Engineer: The target is a cupin domain-containing protein from Actinomycetes: MPVATLSGAPEFAFGDAVFRSLAVPSRGSTRFAIWALELAPGMSGDAHSLDCEEVLVIHSGQISARIGTEEIQAGPGDAVIVPPETSLVLRNVTAEPVHATAITSAGFRATLGDTTMIPPWSL

The starting nanobody, numbered sequentially along its chain, is: QVQLQESGGGLVQTGGSLRLSCKASGRTFSLKSMAWSRQAPGKQREFVASILLEYGMTYYSGSVKGRFTVSRDNAKETVYLQMNDLKPEDSAVYYCAAVDRYVLSDDTNAFDYWGRGTQVTVSS

Computed backbone of the complex, before any changes:
């Protein structure tokens, strides 16, 4: 059975976040794009949206997010559910890193400001 | 063993445009990210824009977003910075940087190779 190891994962630094490709098409997944996510203390991301549902499972730290107009917080063991076509801002307002897993459909597109693209960590 | 050479700097009026180029040479096959930074006299070096060479994904500082565009031509091992609607505060020495990791970040310390820079001067 195929295993996509974290130690072999391509790593992408984007702003104060680190993305590590796990179960993505380039590593053998056909239907899902799944990556590890690390948010540095104090980070505040840009507003973006996906054309698919995104689920974030929190492993450590406490994440803050704005989903559409709703402000939420989530901690270890929680899942954050972001509907398609919904504006998302991720923040880590704490002094500890946040570690999470992001789960999406393979082949999704993201929109950041005026730009629509496929994030490279999902490929 | 990677060398970066910037070009295209010069004097331009407020509201004008310039296009900078950065040619990479040497052992460039492992390079994954390139970036532009700038430094005005008496100020710290400031991130401008970065690009993932393989994917073309870009990241901009807030001060230049919407006015500057970074792009690449991998066949020529060259990245460009198109600077539009230039302002006097854009005057600086512009530096090209590169690294063998995927980085879209404002941390200039994430880049290992640096060019000598090219001067951009925006007059009133």
């Amino acid at each position: 059975m195929p295993v996509a190891t974290l130690s072999g994962a391509p790593e992408f630094a984007f702003g104060d976040a680190v993305f590590r490709s796990l179960a993505v098409p380039s590593r053998g997944s056909t239907r899902f794009a799944i990556w590890a996510l690390e948010l540095a203390p104090g980070m505040s991301g840009d507003a973006h949206s996906l054309d698919c549902e995104e689920v974030l499972v929190i492993h450590s730290g406490q994440i803050s997010a704005r989903i559409g107009t709703e402000e939420i917080q989530a901690g270890p063991g929680d899942a954050v559910i972001v509907p398609p076509e919904t504006s998302l801002v991720l923040r880590n307002v704490t002094a500890e890193p946040v570690h999470a897993t992001a789960i999406t459909s393979a082949g999704f597109r993201a929109t950041l400001g005026d730009t629509t693209m496929i994030p490279p960590w999902s490929l | 063993q990677v060398q970066l050479q910037e070009s295209g700097g010069g004097l331009v009026q407020t509201g004008g445009s310039l296009r900078l180029s950065c040619k990479a040479s040497g052992r460039t096959f492992s390079l994954k990210s390139m970036a532009w930074s700038r430094q005005a006299p008496g100020k710290q070096r400031e991130f401008v824009a970065s690009i993932l060479l393989e994917y073309g994904m870009t990241y901009y500082s807030g001060s230049v977003k919407g006015r500057f565009t970074v792009s690449r031509d991998n066949a020529k091992e060259t990245v460009y910075l198109q600077m539009n609607d230039l302002k006097p505060e854009d005057s600086a020495v512009y530096y090209c940087a590169a690294v063998d990791r995927y980085v879209l970040s404002d941390d200039t310390n994430a880049f290992d190779y640096w060019g000598r820079g090219t001067q951009v001067t925006v007059s009133s």

Analyst: All structures and outcomes here are predicted rather than measured, and real binding may differ.

Engineer: How does M57F, in the binder's CDR2, compare with the starting design?

Analyst: It probably underperforms by a wide margin. M57 lies against target F14, M117, P120 and W121, while the candidate has no reliable placement. A rigid ring may not fit where flexible methionine does, at least with these neighbours.

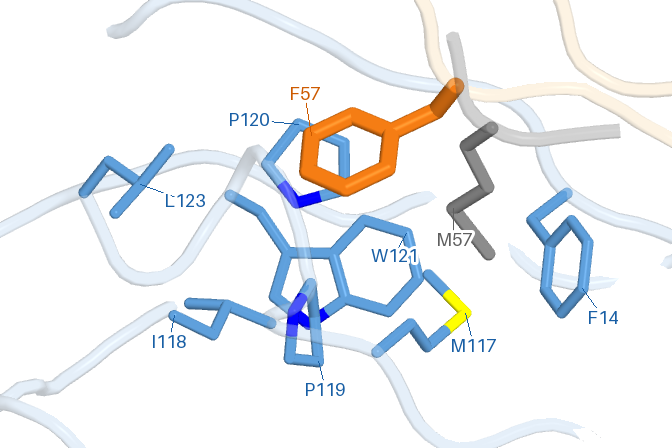
M57F beside target F14, M117, P120 and W121, with the old side chain gray, the new orange and the target blue. Dashes in these pictures mark polar contacts in a single prediction; the description keeps to bonds found in a majority of the models.

Engineer: Does binding survive M57F combined with Y102N and S105Y in CDR3?

Analyst: Yes, and it is predicted to improve, so this becomes the parent. The pose shifts, putting F57 against target P120 and L123. N102 keeps tyrosine's contacts with target F12 and A13 and adds a hydrogen bond to the E11 backbone. Where serine only grazed the target, Y105 covers F14 and G15 and takes over the G15 backbone bond from binder L104. The CDR3 changes apparently accommodate F57, though neither can be credited alone.

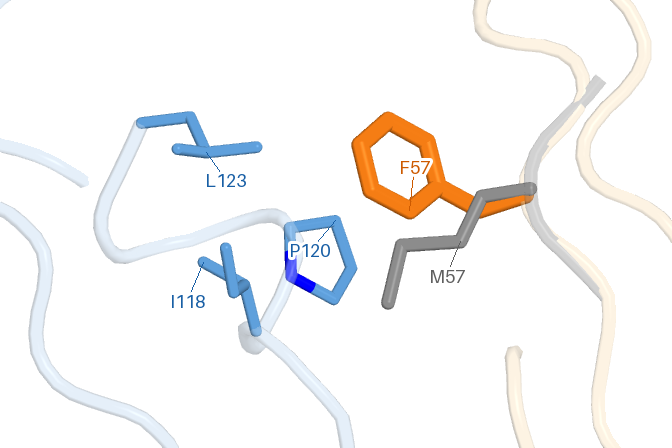
M57F near target I118, P120 and L123, with the old binder overlaid on the new pose.

Engineer: What's the binding outcome of S30G in CDR1 with Y105S and D106S?

Analyst: A large predicted reduction. Serine at 105 gives up the ring's contact with target F14 and G15, and the G15 backbone bond goes too. That plausibly outweighs removing D106's negative charge near target D16. Binder position 30 makes no lasting contact either way.

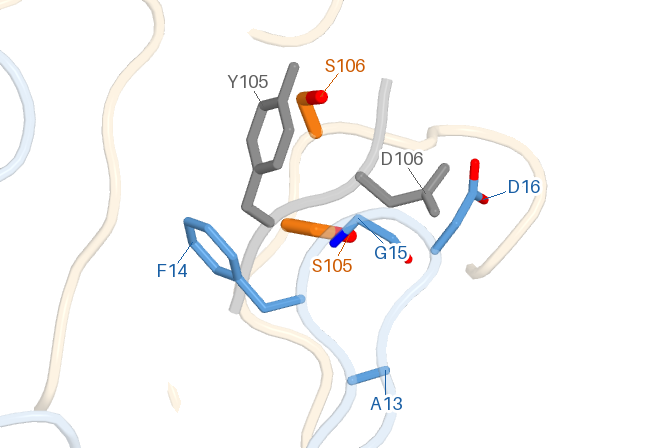
Y105S and D106S beside target A13, F14, G15 and D16.

Engineer: How do L104I and D107N, both in CDR3, compare with the parent?

Analyst: They probably outperform it, and both carry forward. I104 keeps leucine's contacts with target A13, F14 and P120 and also reaches W121, suggesting a better hydrophobic fit. Position 107 now brushes target G15 and D16, and binder D106 no longer sits near D16's like charge. Binder F57 trades target L123 for M117. Either change could be responsible.

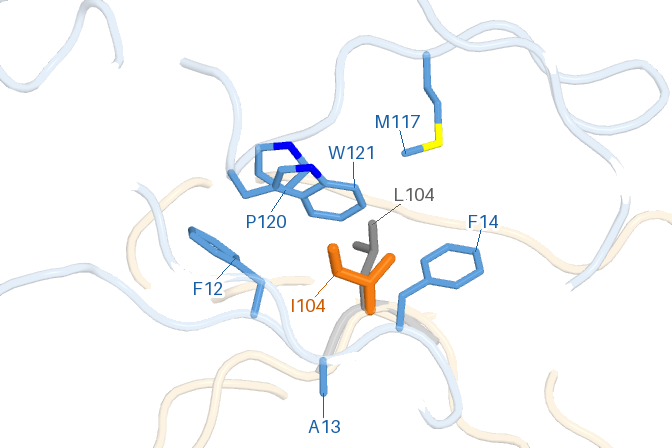
L104I among target F12, F14, P120 and W121.

Engineer: Does binding survive N102D intact?

Analyst: No, it is expected to weaken. Aspartate retains the target F12 contact and A13 backbone bond but loses the bond to E11's backbone. The likely reason is that it lacks asparagine's hydrogen bond donor and brings negative charge near a glutamate.

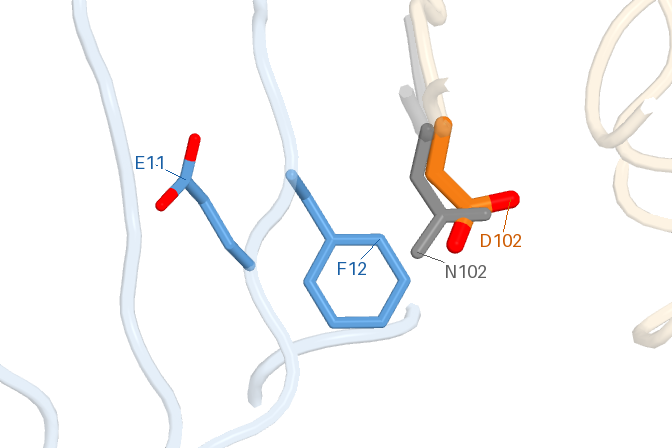
N102D beside target E11 and F12.

Engineer: What's the outcome of F57D with I104R?

Analyst: A large reduction in predicted binding, with no dependable pose. In the parent these side chains cover target F14, M117, P120 and W121 between them. Burying charges on that nonpolar surface is probably costly.

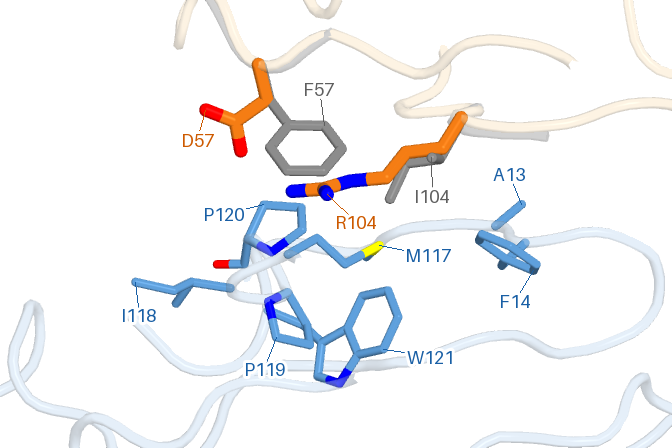
F57D and I104R overlaid on the parent's pose, near target F14, M117, P120 and W121.

Engineer: How does a candidate with F57L, R101K and Y105H fare?

Analyst: It probably falls far below the parent. L57 still touches target M117 and P120, and CDR3 position 101 has no stable contact before or after. H105 keeps target F14 but loses G15 and its backbone bond. The smaller ring may matter, but its effect isn't isolated.

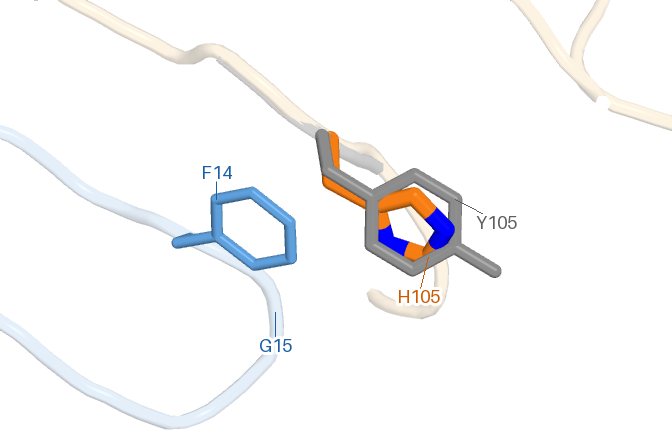
Y105H beside target F14 and G15.

Engineer: Does binding hold up under I104Y?

Analyst: No, modelled binding weakens. Tyrosine keeps target A13, F14 and P120 but exchanges W121 for M117, while binder F57 moves from target M117 to L123. A compact aliphatic side chain seems to suit this spot better than a long ring with a polar tip.

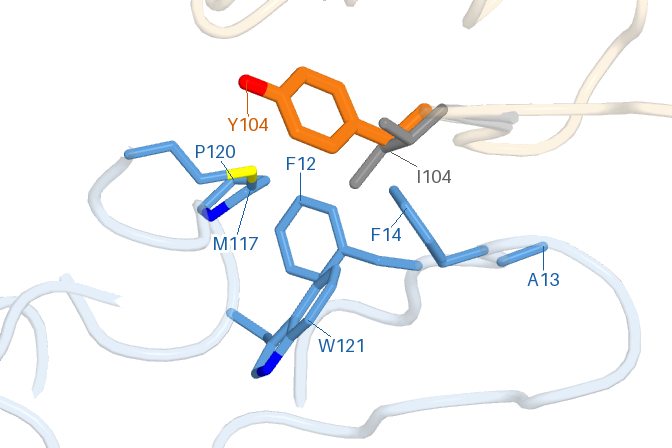
I104Y among target F14, M117, P120 and W121.

Engineer: What comes of F57K with I104V?

Analyst: A large predicted reduction in binding. Valine preserves isoleucine's contacts and adds target F12, but lysine lets go of M117 and P120. Elsewhere, binder Y59 loses target F14, framework K65 loses target T115, and Y105 loses its bond to target G15. Losing the hydrophobic ring may loosen the wider interface, though valine could contribute.

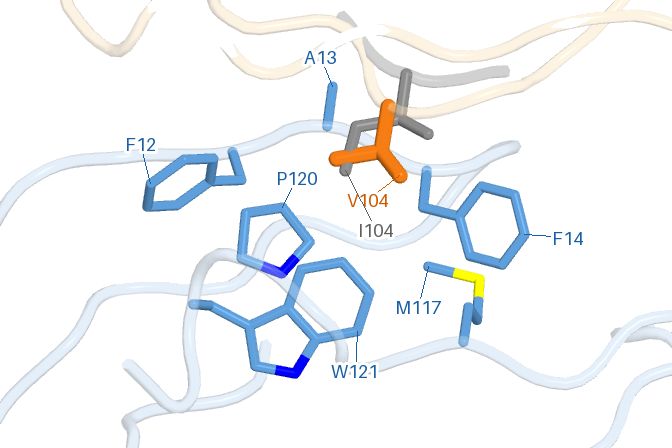
I104V among target F12, F14, P120 and W121.

Engineer: How does N102E compare with the parent?

Analyst: It probably underperforms severely. Asparagine's contacts with target E11, F12 and A13 give way to an uncertain placement. Like aspartate, glutamate cannot donate a side-chain hydrogen bond and may repel E11, and its extra length could worsen the fit.

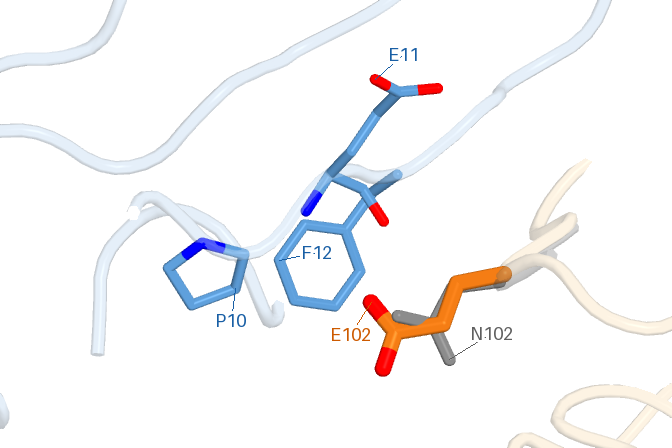
N102E overlaid on the parent's pose, beside target P10, E11 and F12.

Engineer: Does binding survive Y59F, N102S and V103I intact?

Analyst: No, it is predicted to weaken. Serine keeps target F12 and A13 but misses the E11 backbone, perhaps because it is too short. In CDR2, F59 retains target F14 and swaps M117 for L112, while position 103 only skims target A13 either way. The missing bond echoes N102D, without proving the cause here.

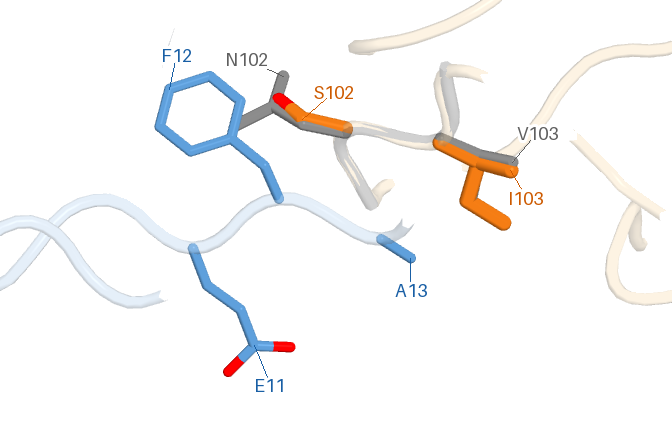
N102S and V103I beside target E11, F12 and A13.

Engineer: What's the binding outcome of Y59T, I104T and Y105R?

Analyst: A large computed reduction. T59 loses target F14 and M117. T104 adds a hydrogen bond to target A13 but leaves P120 and W121. R105 gains a salt bridge to target D46 and drops the G15 backbone bond. The new polar contacts apparently cannot repay the lost hydrophobic coverage.

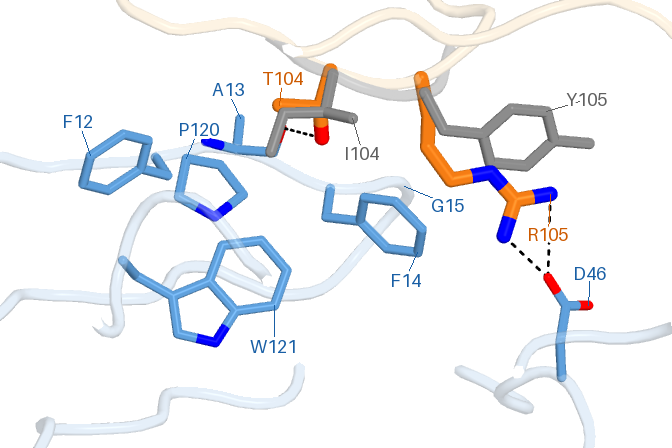
I104T and Y105R with target A13, F14, G15, D46, P120 and W121.

Engineer: How do L52D and Y55F in CDR2 compare with the parent?

Analyst: They probably do much worse, and no trustworthy pose emerges. Both parent residues rest against target F12, and L52 also meets P120. A carboxylate there seems more disruptive than removing tyrosine's hydroxyl, but the effects aren't separated.

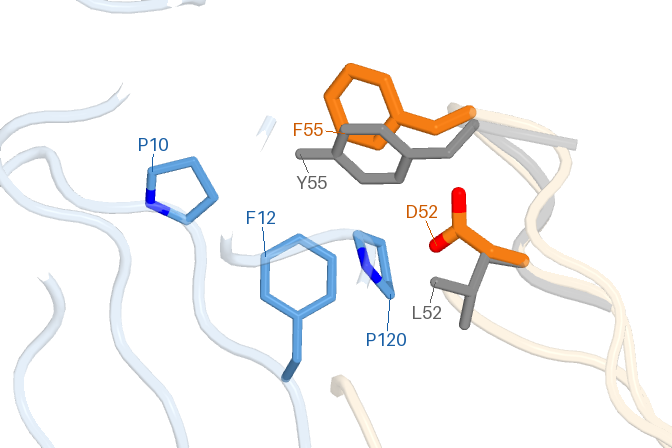
L52D and Y55F overlaid on the parent's pose, near target P10, F12 and P120.

Engineer: Does binding hold up under Y55G, F57G and T108W?

Analyst: No, it is expected to weaken sharply, with no settled pose. The glycines remove rings that meet target F12, M117 and P120, and may make CDR2 floppier. Tryptophan adds bulk in CDR3, where T108 only grazes target G15 and D16.

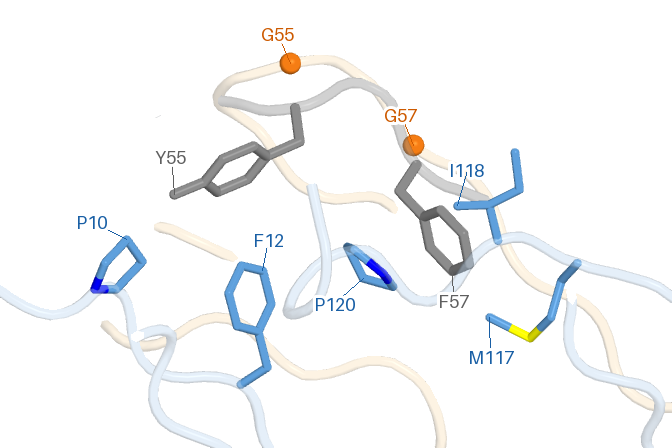
Y55G and F57G near target F12, M117 and P120.

Engineer: What's the outcome of F57I, Y105S and F111Y?

Analyst: A large drop in predicted binding, and the candidate cannot be placed with confidence. It lacks the F57 ring against target M117 and P120 and the Y105 ring against target F14 and G15. Those losses are likelier causes than changing F111, a CDR3 residue without lasting target contact.

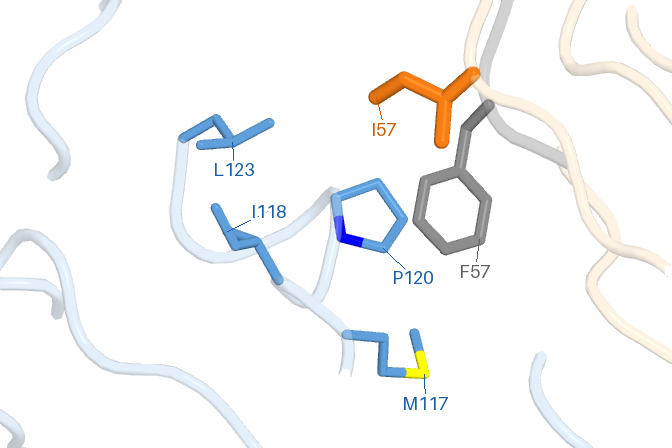
F57I beside target M117, I118, P120 and L123.

Engineer: How does a candidate with L52N, Y59L and N102R fare?

Analyst: It probably trails the parent badly, and its pose is unresolved. Asparagine puts a polar group where L52 meets target F12 and P120, and leucine replaces the ring against target F14 and M117. Arginine could complement target E11's charge, but N102 bonds to that residue's backbone, a geometry arginine may not reproduce.

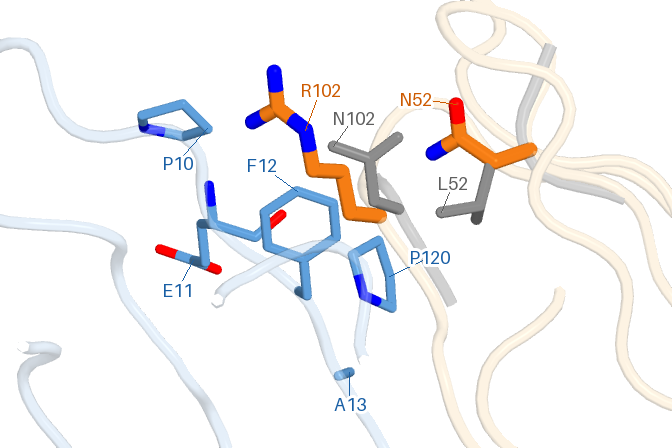
L52N and N102R overlaid on the parent's pose, near target E11, F12, A13 and P120.

Engineer: Does binding survive V99G, in CDR3, intact?

Analyst: Yes, and it is predicted to improve, so the change is kept. Neither valine nor glycine makes steady contact with the target, but binder R101 gains a salt bridge to target E11. Glycine may let the loop reposition R101, an indirect effect that the contacts alone cannot establish.

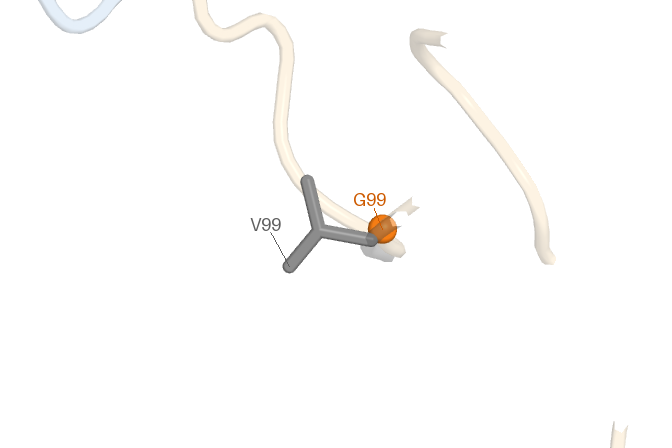
V99G, with no target residue close enough to be drawn.

Engineer: Which design comes out best overall?

Analyst: The one carrying M57F, V99G, Y102N, L104I, S105Y and D107N, predicted to bind far better than the start: QVQLQESGGGLVQTGGSLRLSCKASGRTFSLKSMAWSRQAPGKQREFVASILLEYGFTYYSGSVKGRFTVSRDNAKETVYLQMNDLKPEDSAVYYCAAGDRNVIYDNTNAFDYWGRGTQVTVSS

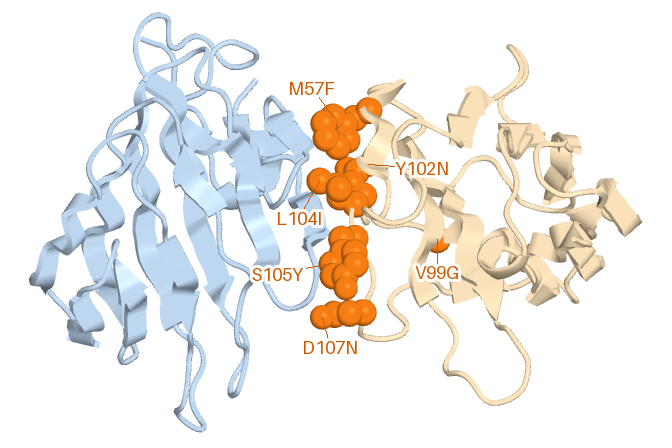
The whole final complex, with the target pale blue, the binder pale orange and side chains that differ from the start as orange spheres.

Engineer: What does this target want from a binder?

Analyst: The predictions favor a CDR3 that hydrogen bonds along the target's backbone from E11 to G15, together with hydrophobic cover for target F12, F14, M117, P120 and W121. In the binder, that means asparagine at 102 to bond with the target's E11 backbone, isoleucine at 104 to reach its W121, and tyrosine at 105 over its F14 and G15. Glycine at 99 is favored too, possibly by helping R101 form its salt bridge.

In CDR2, L52, Y55, F57 and Y59 supply the remaining nonpolar cover, although F57 is favored only alongside the CDR3 changes. Framework K65 adds contacts with target D114 and T115.

The predictions disfavor acids at binder position 102 and tyrosine at 104. Less certainly, because those changes come in groups, they also disfavor charges at 52, 57 or 104, smaller residues in place of the interface rings, and polar contacts gained at the expense of hydrophobic ones.